User: Which surface of the target, a Fido domain-containing protein, does this 82-residue minibinder cover?

Target sequence: MTLRDPGLLAGALARPATWAFGTEVYPGLHTKAAALCDAINHSHPLIDGNKRLSWVLTVLFYRRNGHDLATTPDDGEKFVLSVAAGHRELADIASWLEKHSHELPA

Starting binder: SKEEEIEEIEELLEVFEDAFEDLSEQFTELVEKVSDRIKNRDSENYPEYIEEAIRRIKMFGKRFEELEEVIESLREELEELQ

In silico complex, binder last:
Amino acid sequence: MTLRDPGLLAGALARPATWAFGTEVYPGLHTKAAALCDAINHSHPLIDGNKRLSWVLTVLFYRRNGHDLATTPDDGEKFVLSVAAGHRELADIASWLEKHSHELPA
Amino acid sequence: SKEEEIEEIEELLEVFEDAFEDLSEQFTELVEKVSDRIKNRDSENYPEYIEEAIRRIKMFGKRFEELEEVIESLREELEELQ
Repeated sequence: MTLRDPGLLAGALARPATWAFGTEVYPGLHTKAAALCDAINHSHPLIDGNKRLSWVLTVLFYRRNGHDLATTPDDGEKFVLSVAAGHRELADIASWLEKHSHELPA
Repeated sequence: SKEEEIEEIEELLEVFEDAFEDLSEQFTELVEKVSDRIKNRDSENYPEYIEEAIRRIKMFGKRFEELEEVIESLREELEELQ
């Protein structure tokens, strides 16, 4: 398997902001998660497996920030497909993620 | 000579491009394993696994950046010689 856009992937993975809640460009936890999910699905950094990558990174982002993304793998996949097809605006992505996530106990 | 320099750079470029491809394969395997583990989140070690997975993914990102910088530098040097 060969990376389609290695610069985009390297940037996304290496930046601390990718893994941390921030308020600069994408205020709020769910908006930041939506931006991450959207970026992977629109940039297609892998030749294959971008939907799986997008979902994994979104789940890990939430867990690092004290949240759990509570949906079935099938529903998560269907959601990512809709994002990849260009059928969702950023606000819609954020709303879906918020609805399907919850804060973990301390 | 200039021709010898070009050949040396081309050989190095091939080595680093092969290393980049190998790293990409390892990353894909990690993503698959993490994806499978997320489906089975009831295990006792799930939180520890997640933190390790994040650490490893970030390390892959740094390694991709390092290799990309070397490859780009070699390509620029080769372009200047030609």

Expert: Its two helices lie across a largely helical surface and the adjoining loops. All structures and binding effects here are computed, not measured. Each round makes swaps in the parent sequence, meaning the best design so far.

User: Is the Lys58→Asp version a better binder than the parent sequence?

Expert: Yes, it is predicted to be better, and the swap is kept. Lys58, in the binder's second helix, rests on target Trp19 but sits near the similarly charged target Arg64. Aspartate still touches Trp19 and forms a salt bridge with Arg64, probably turning repulsion into attraction.

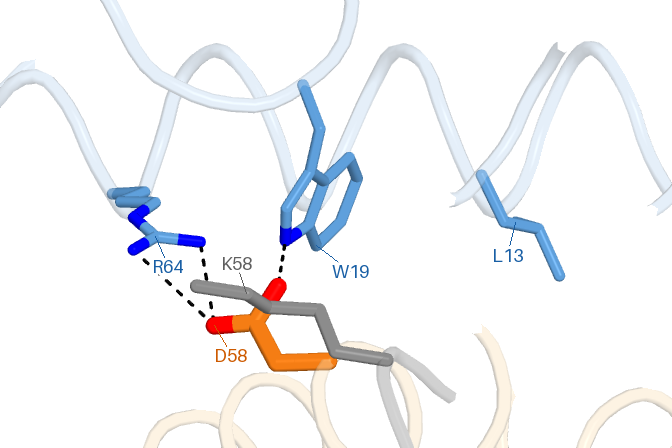
Lys58→Asp, with the old side chain gray, the new one orange, and target Leu13, Trp19 and Arg64 blue. Here and below, any dashes link polar atoms that lie close in one sampled model; the text counts only contacts that most of the models share.

User: Characterise the effect of Thr28→Gln with Glu32→Ala.

Expert: Favourable: modelled binding improves, and both are carried forward. In the first helix, the longer glutamine reaches target Thr2 and Leu46, where threonine lies against Met1. Alanine gives up glutamate's contact with Met1 and its salt bridge to target Arg52, while binder Glu51 gains a bridge to target Arg63. Neither swap can be credited alone.

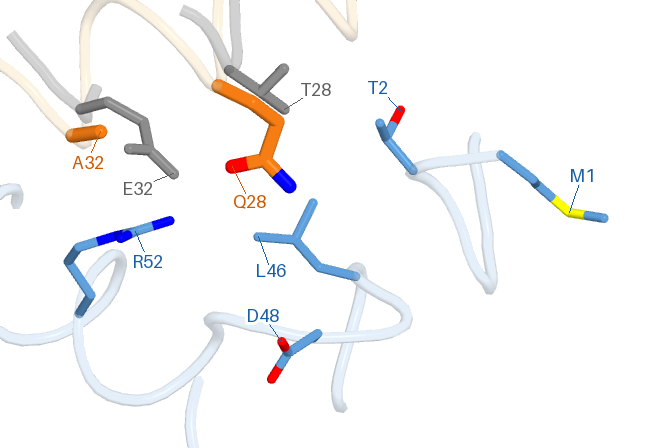
Thr28→Gln and Glu32→Ala with target Met1, Thr2, Leu46 and Arg52.

User: Should Arg41→Pro and Ile57→Leu go into affinity maturation?

Expert: No, they are expected to undermine binding. Arg41, in the binder's loop, forms a salt bridge with target Asp68, hydrogen-bonds to the Leu69 backbone and touches Ala70; proline makes no lasting contact. Binder Ile57 meets target Trp19, Leu57 and Leu60, whereas leucine keeps only Leu60. Either loss could matter.

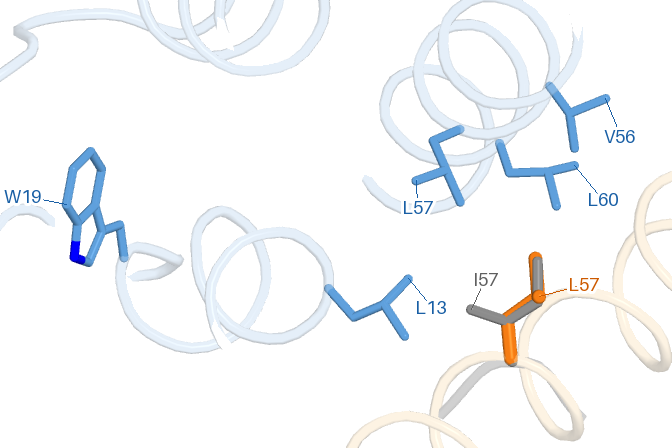
Ile57→Leu with target Trp19, Leu57 and Leu60.

User: Does the version with Glu21→Asp and Glu65→Gln beat the parent sequence?

Expert: No, they are predicted to be on par, so the parent sequence stays. The shorter aspartate loses the first-helix glutamate's hydrogen bonds to target Thr2, apparently at little net cost. In the second helix, glutamine rests on target Ala14 just as glutamate does.

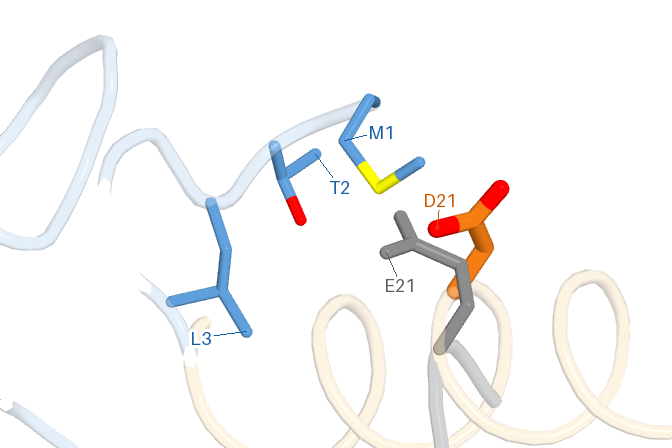
Glu21→Asp with target Met1, Thr2 and Leu3.

User: What effect do Glu51→Pro and Ile54→Met have?

Expert: Strongly unfavourable: computed binding suffers badly. In the parent sequence, Glu51 pairs with target Arg63, and Ile54 nestles against target Leu60, Arg63 and Arg64. The variant cannot be placed reliably on the target. Proline may disrupt the second helix, though methionine could also contribute.

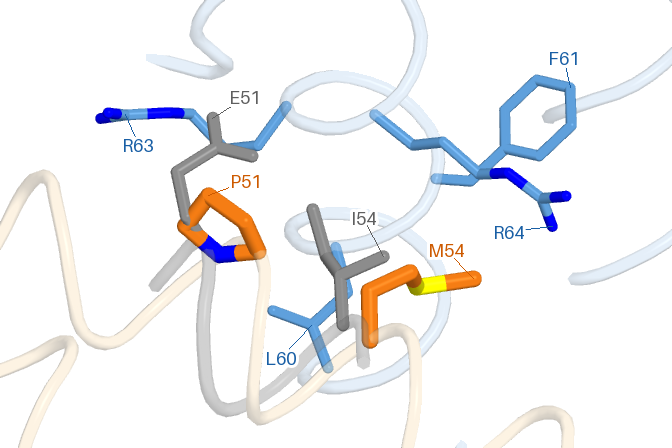
Glu51→Pro and Ile54→Met with target Leu60, Arg63 and Arg64.

User: Should Arg41→Ile be taken forward?

Expert: No, it is predicted to undermine binding severely, leaving no dependable bound arrangement. Isoleucine's side chain can neither pair with target Asp68 nor hydrogen-bond to the Leu69 backbone, which suggests that arginine anchors the binder's loop.

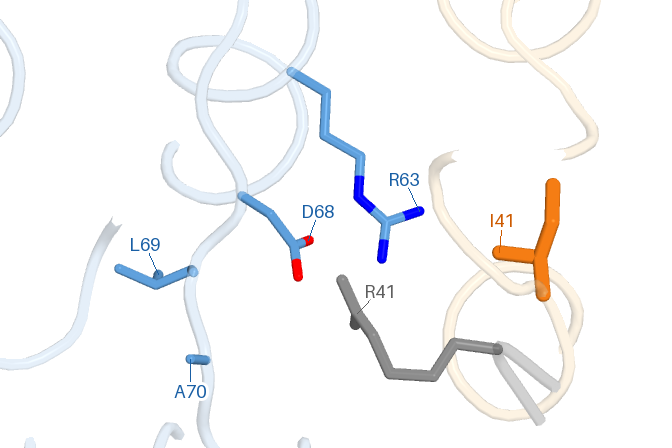
Arg41→Ile with target Asp68, Leu69 and Ala70.

User: Is the binder better with Phe20→Trp and Ser35→Glu?

Expert: No, it is modelled as far poorer. In the first helix, tryptophan keeps phenylalanine's contacts with target Leu3 and Pro6. Glutamate, like serine, touches target Arg52, adding a salt bridge there and contact with Val56. These local contacts do not explain the drop, though farther away binder Glu51 and Ile54 both lose target Arg63.

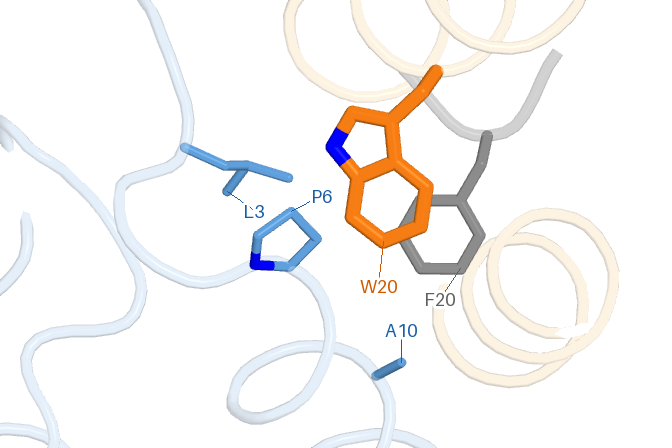
Phe20→Trp with target Leu3, Pro6 and Ala10.

User: Characterise Ser24→Asp with Glu25→Met.

Expert: Very unfavourable: predicted binding falls sharply. Ser24, in the first helix, sits against target Leu3, while aspartate only grazes target Leu46. Methionine loses glutamate's faint contact with target Thr2. A charge may be unwelcome among these leucines, but such small contact changes hardly explain so large a fall.

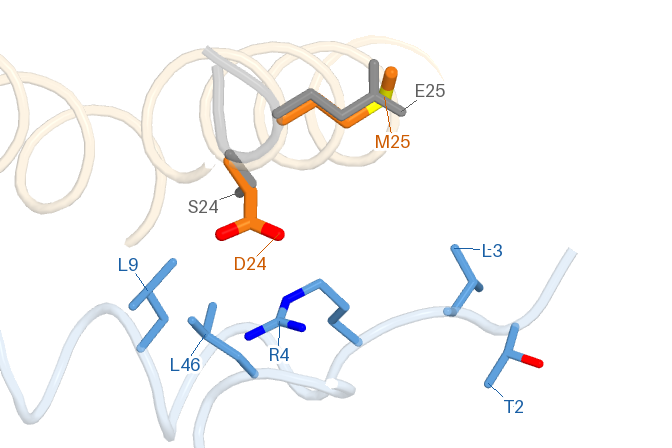
Ser24→Asp and Glu25→Met with target Thr2, Leu3 and Leu46.

User: Do Phe27→Trp and Glu68→Ile belong in affinity maturation?

Expert: No, they are expected to weaken binding greatly. Tryptophan meets the same target residues as the first-helix phenylalanine, Leu9, Leu13 and Leu53, and binder position 68 only skims the target either way. Contacts vanish elsewhere, including that of binder Ile57 with target Trp19, so the larger ring may disturb the fit.

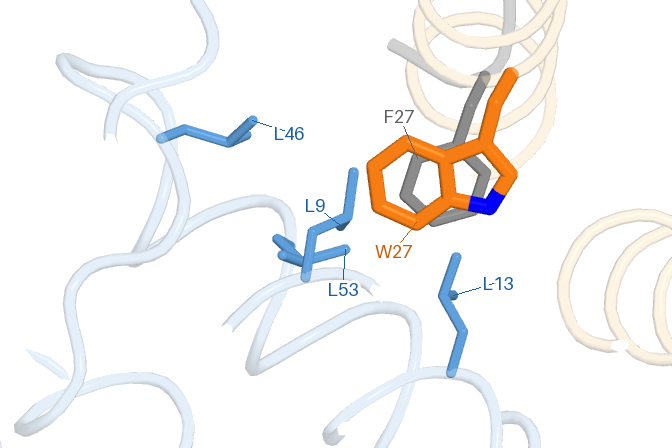
Phe27→Trp with target Leu9, Leu13 and Leu53.

User: Does Ser24→Glu with Gly61→Leu make a better binder?

Expert: No, a poorer one is predicted. Glutamate trades serine's contact with target Leu3 for a salt bridge to Arg4 and contacts with Leu46 and the Ile47 backbone. Leucine, in the second helix, presses on target Leu13 and Trp19, where glycine scarcely reaches Leu13. However, the binder shifts: its Phe20 leaves target Leu3, and its Phe27 leaves Leu9 and Leu13. That lost packing may outweigh the gains.

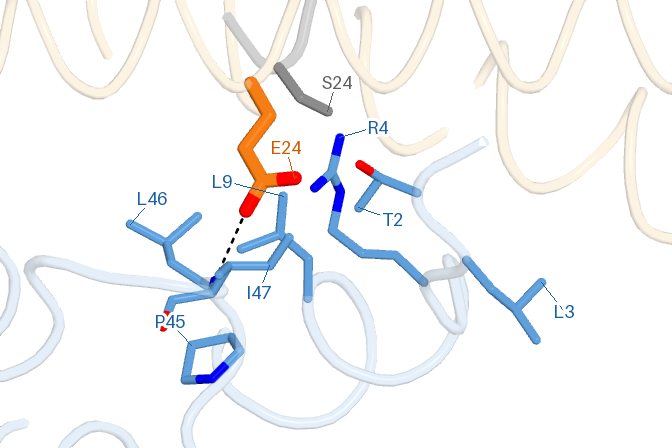
Ser24→Glu with target Leu3, Arg4, Leu46 and Ile47.

User: How does Asp58→Ser affect binding?

Expert: Unfavourably: modelled binding suffers. Serine hydrogen-bonds to target Trp19 and the Leu13 backbone but gives up the salt bridge with Arg64. Those neutral bonds seem an inadequate replacement for the charge pair.

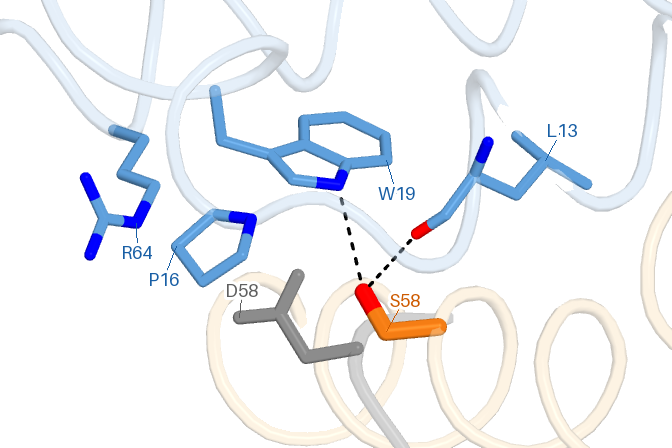
Asp58→Ser with target Leu13, Trp19 and Arg64.

User: Should Asp58→His be adopted?

Expert: No, it is predicted to undermine binding. Histidine merely brushes target Ala17, and the bridge to Arg64 disappears. Lysine, serine and histidine all trail aspartate, pointing to a preference for negative charge here.

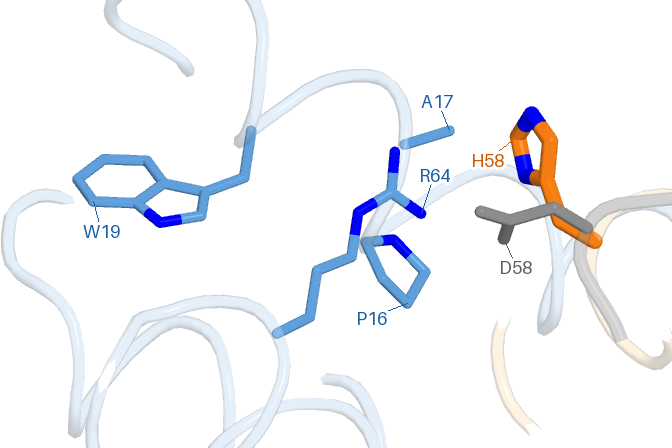
Asp58→His with target Ala17, Trp19 and Arg64.

User: Is the Pro47→Ile and Glu51→Asn version better than the parent sequence?

Expert: No, it is computed to be a poorer binder. Early in the second helix, isoleucine makes fuller contact with target Arg63 than proline does, but neutral asparagine loses the salt bridge to it. Binder Arg41 also slips from target Leu69 and Ala70. The added packing apparently cannot compensate.

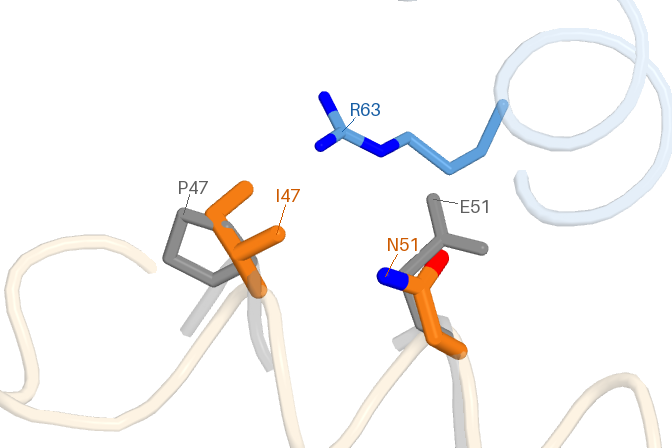
Pro47→Ile and Glu51→Asn with target Arg63.

User: Describe the effect of Ile50→Ala with Glu51→Arg.

Expert: Highly unfavourable: predicted binding suffers greatly, and no trustworthy placement emerges. Alanine removes most of a side chain that lies against target Leu60 and Arg63, while arginine puts a positive charge where glutamate pairs with Arg63. Lost packing and repulsion are both plausible causes.

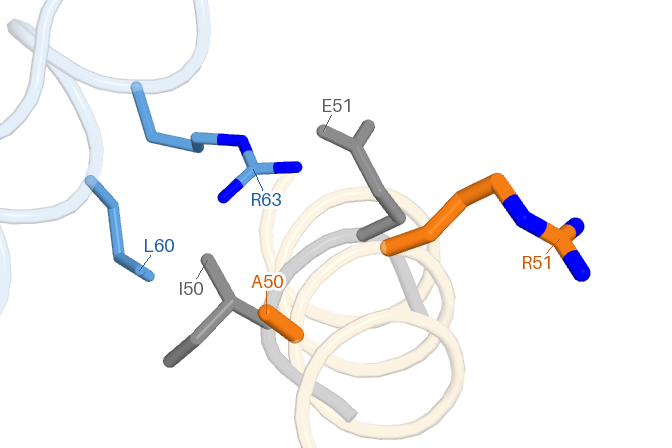
Ile50→Ala and Glu51→Arg, overlaid on the parent sequence's pose, with target Leu60 and Arg63.

User: Should Ile57→Val and Glu68→Tyr go into affinity maturation?

Expert: Yes, they are expected to boost binding, and both join the parent sequence. Along the second helix, valine keeps target Trp19 but releases target Leu57 and Leu60, and binder Ala53 picks up Leu60. Tyrosine lies across target Pro6, Gly7 and Ala10, where glutamate makes only glancing contact. A broad ring plausibly suits those small residues, although the swaps are not tested separately.

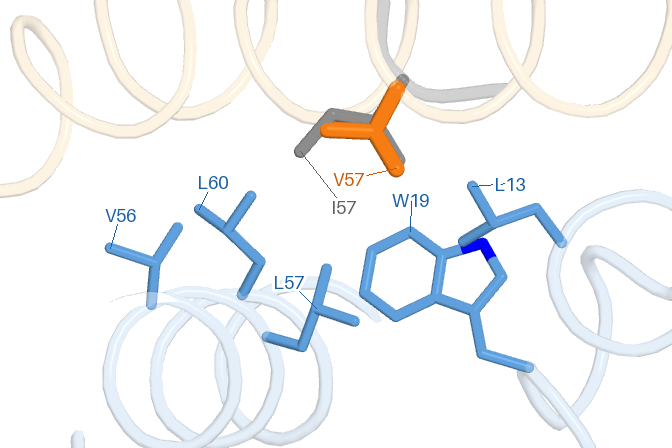
Ile57→Val with target Trp19, Leu57 and Leu60.

User: Is a binder with Phe27→His and Phe64→Ser better?

Expert: No, it is predicted to be far poorer, with no reliable position on the target. Binder Phe27 covers target Leu13 and Leu53, while Phe64, from the other helix, covers target Leu9, Ala10 and Leu13. Smaller, polar side chains probably fail to bury this greasy patch.

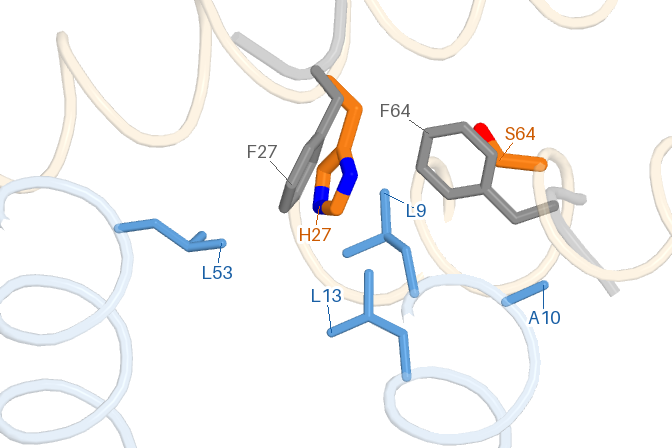
Phe27→His and Phe64→Ser, overlaid on the parent sequence's pose, with target Leu9, Ala10, Leu13 and Leu53.

User: Characterise Phe27→Tyr with Ile54→Leu.

Expert: Strongly unfavourable: computed binding drops steeply, and the bound arrangement becomes uncertain. Tyrosine brings a hydroxyl to the ring facing target Leu13 and Leu53. Leucine moves the branch point of a side chain fitted against target Trp19, Leu60, Arg63 and Arg64. Either buried polarity or altered shape could be responsible.

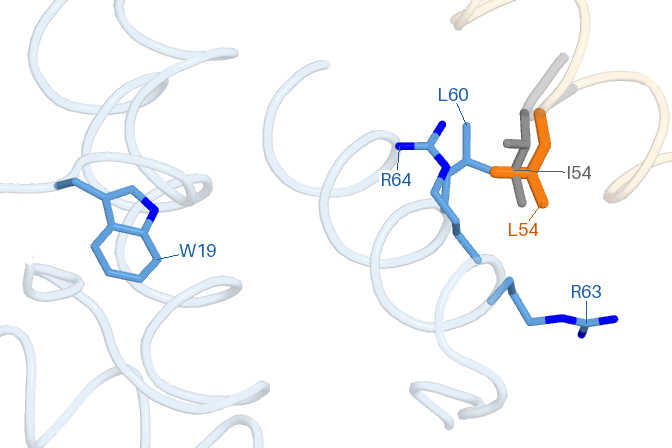
Ile54→Leu with target Trp19, Leu60, Arg63 and Arg64.

User: Should Lys39→Ala and Glu51→Asp be taken forward?

Expert: Yes, they are predicted to boost binding, and both are kept. Alanine, in the first helix, touches target Pro73 as lysine does, and aspartate preserves the salt bridge to target Arg63. The unchanged contacts do not explain the gain, though shorter side chains may lose less freedom on binding.

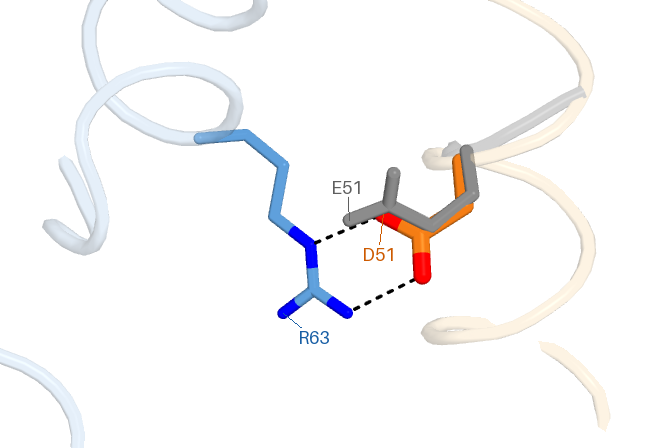
Glu51→Asp with target Arg63.

User: Which design is best overall, and what does this target want?

Expert: The best combines Thr28→Gln, Glu32→Ala, Lys39→Ala, Glu51→Asp, Ile57→Val, Lys58→Asp and Glu68→Tyr. It is predicted to bind far better than the starting binder, with a confidently modelled interface.

Its sequence: SKEEEIEEIEELLEVFEDAFEDLSEQFQELVAKVSDRIANRDSENYPEYIDEAIRRVDMFGKRFEELYEVIESLREELEELQ

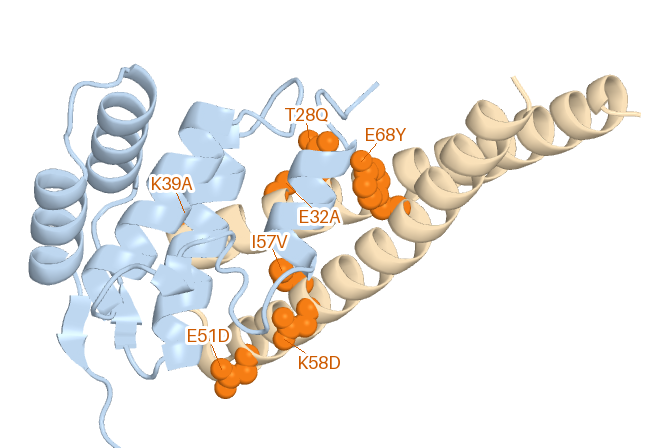
The final complex, with the target pale blue, the binder pale orange and side chains that differ from the start as orange spheres.

The predictions favor a hydrophobic centre flanked by complementary charges. Binder Phe20, Phe27 and Phe64 cover the patch around target Leu3, Leu9, Leu13 and Leu53, and binder Tyr68 extends that cover over target Pro6, Gly7 and Ala10. The binder's branched Val31, Val34 and Ile38 gather around target Val56, while its Ile50, Ile54 and Val57 span target Leu60 and Trp19.

Single swaps give the clearest support for binder Arg41 facing target Asp68 and binder Asp58 facing target Arg64. Paired swaps also favor an acidic residue at binder position 51, opposite target Arg63.

The predictions argue against removing those charges. More tentatively, since these swaps come in pairs, they disfavor enlarging the phenylalanines or making them polar, replacing binder Ile50 or Ile54, putting an acid in place of binder Ser24, and placing proline at position 51 in the second helix.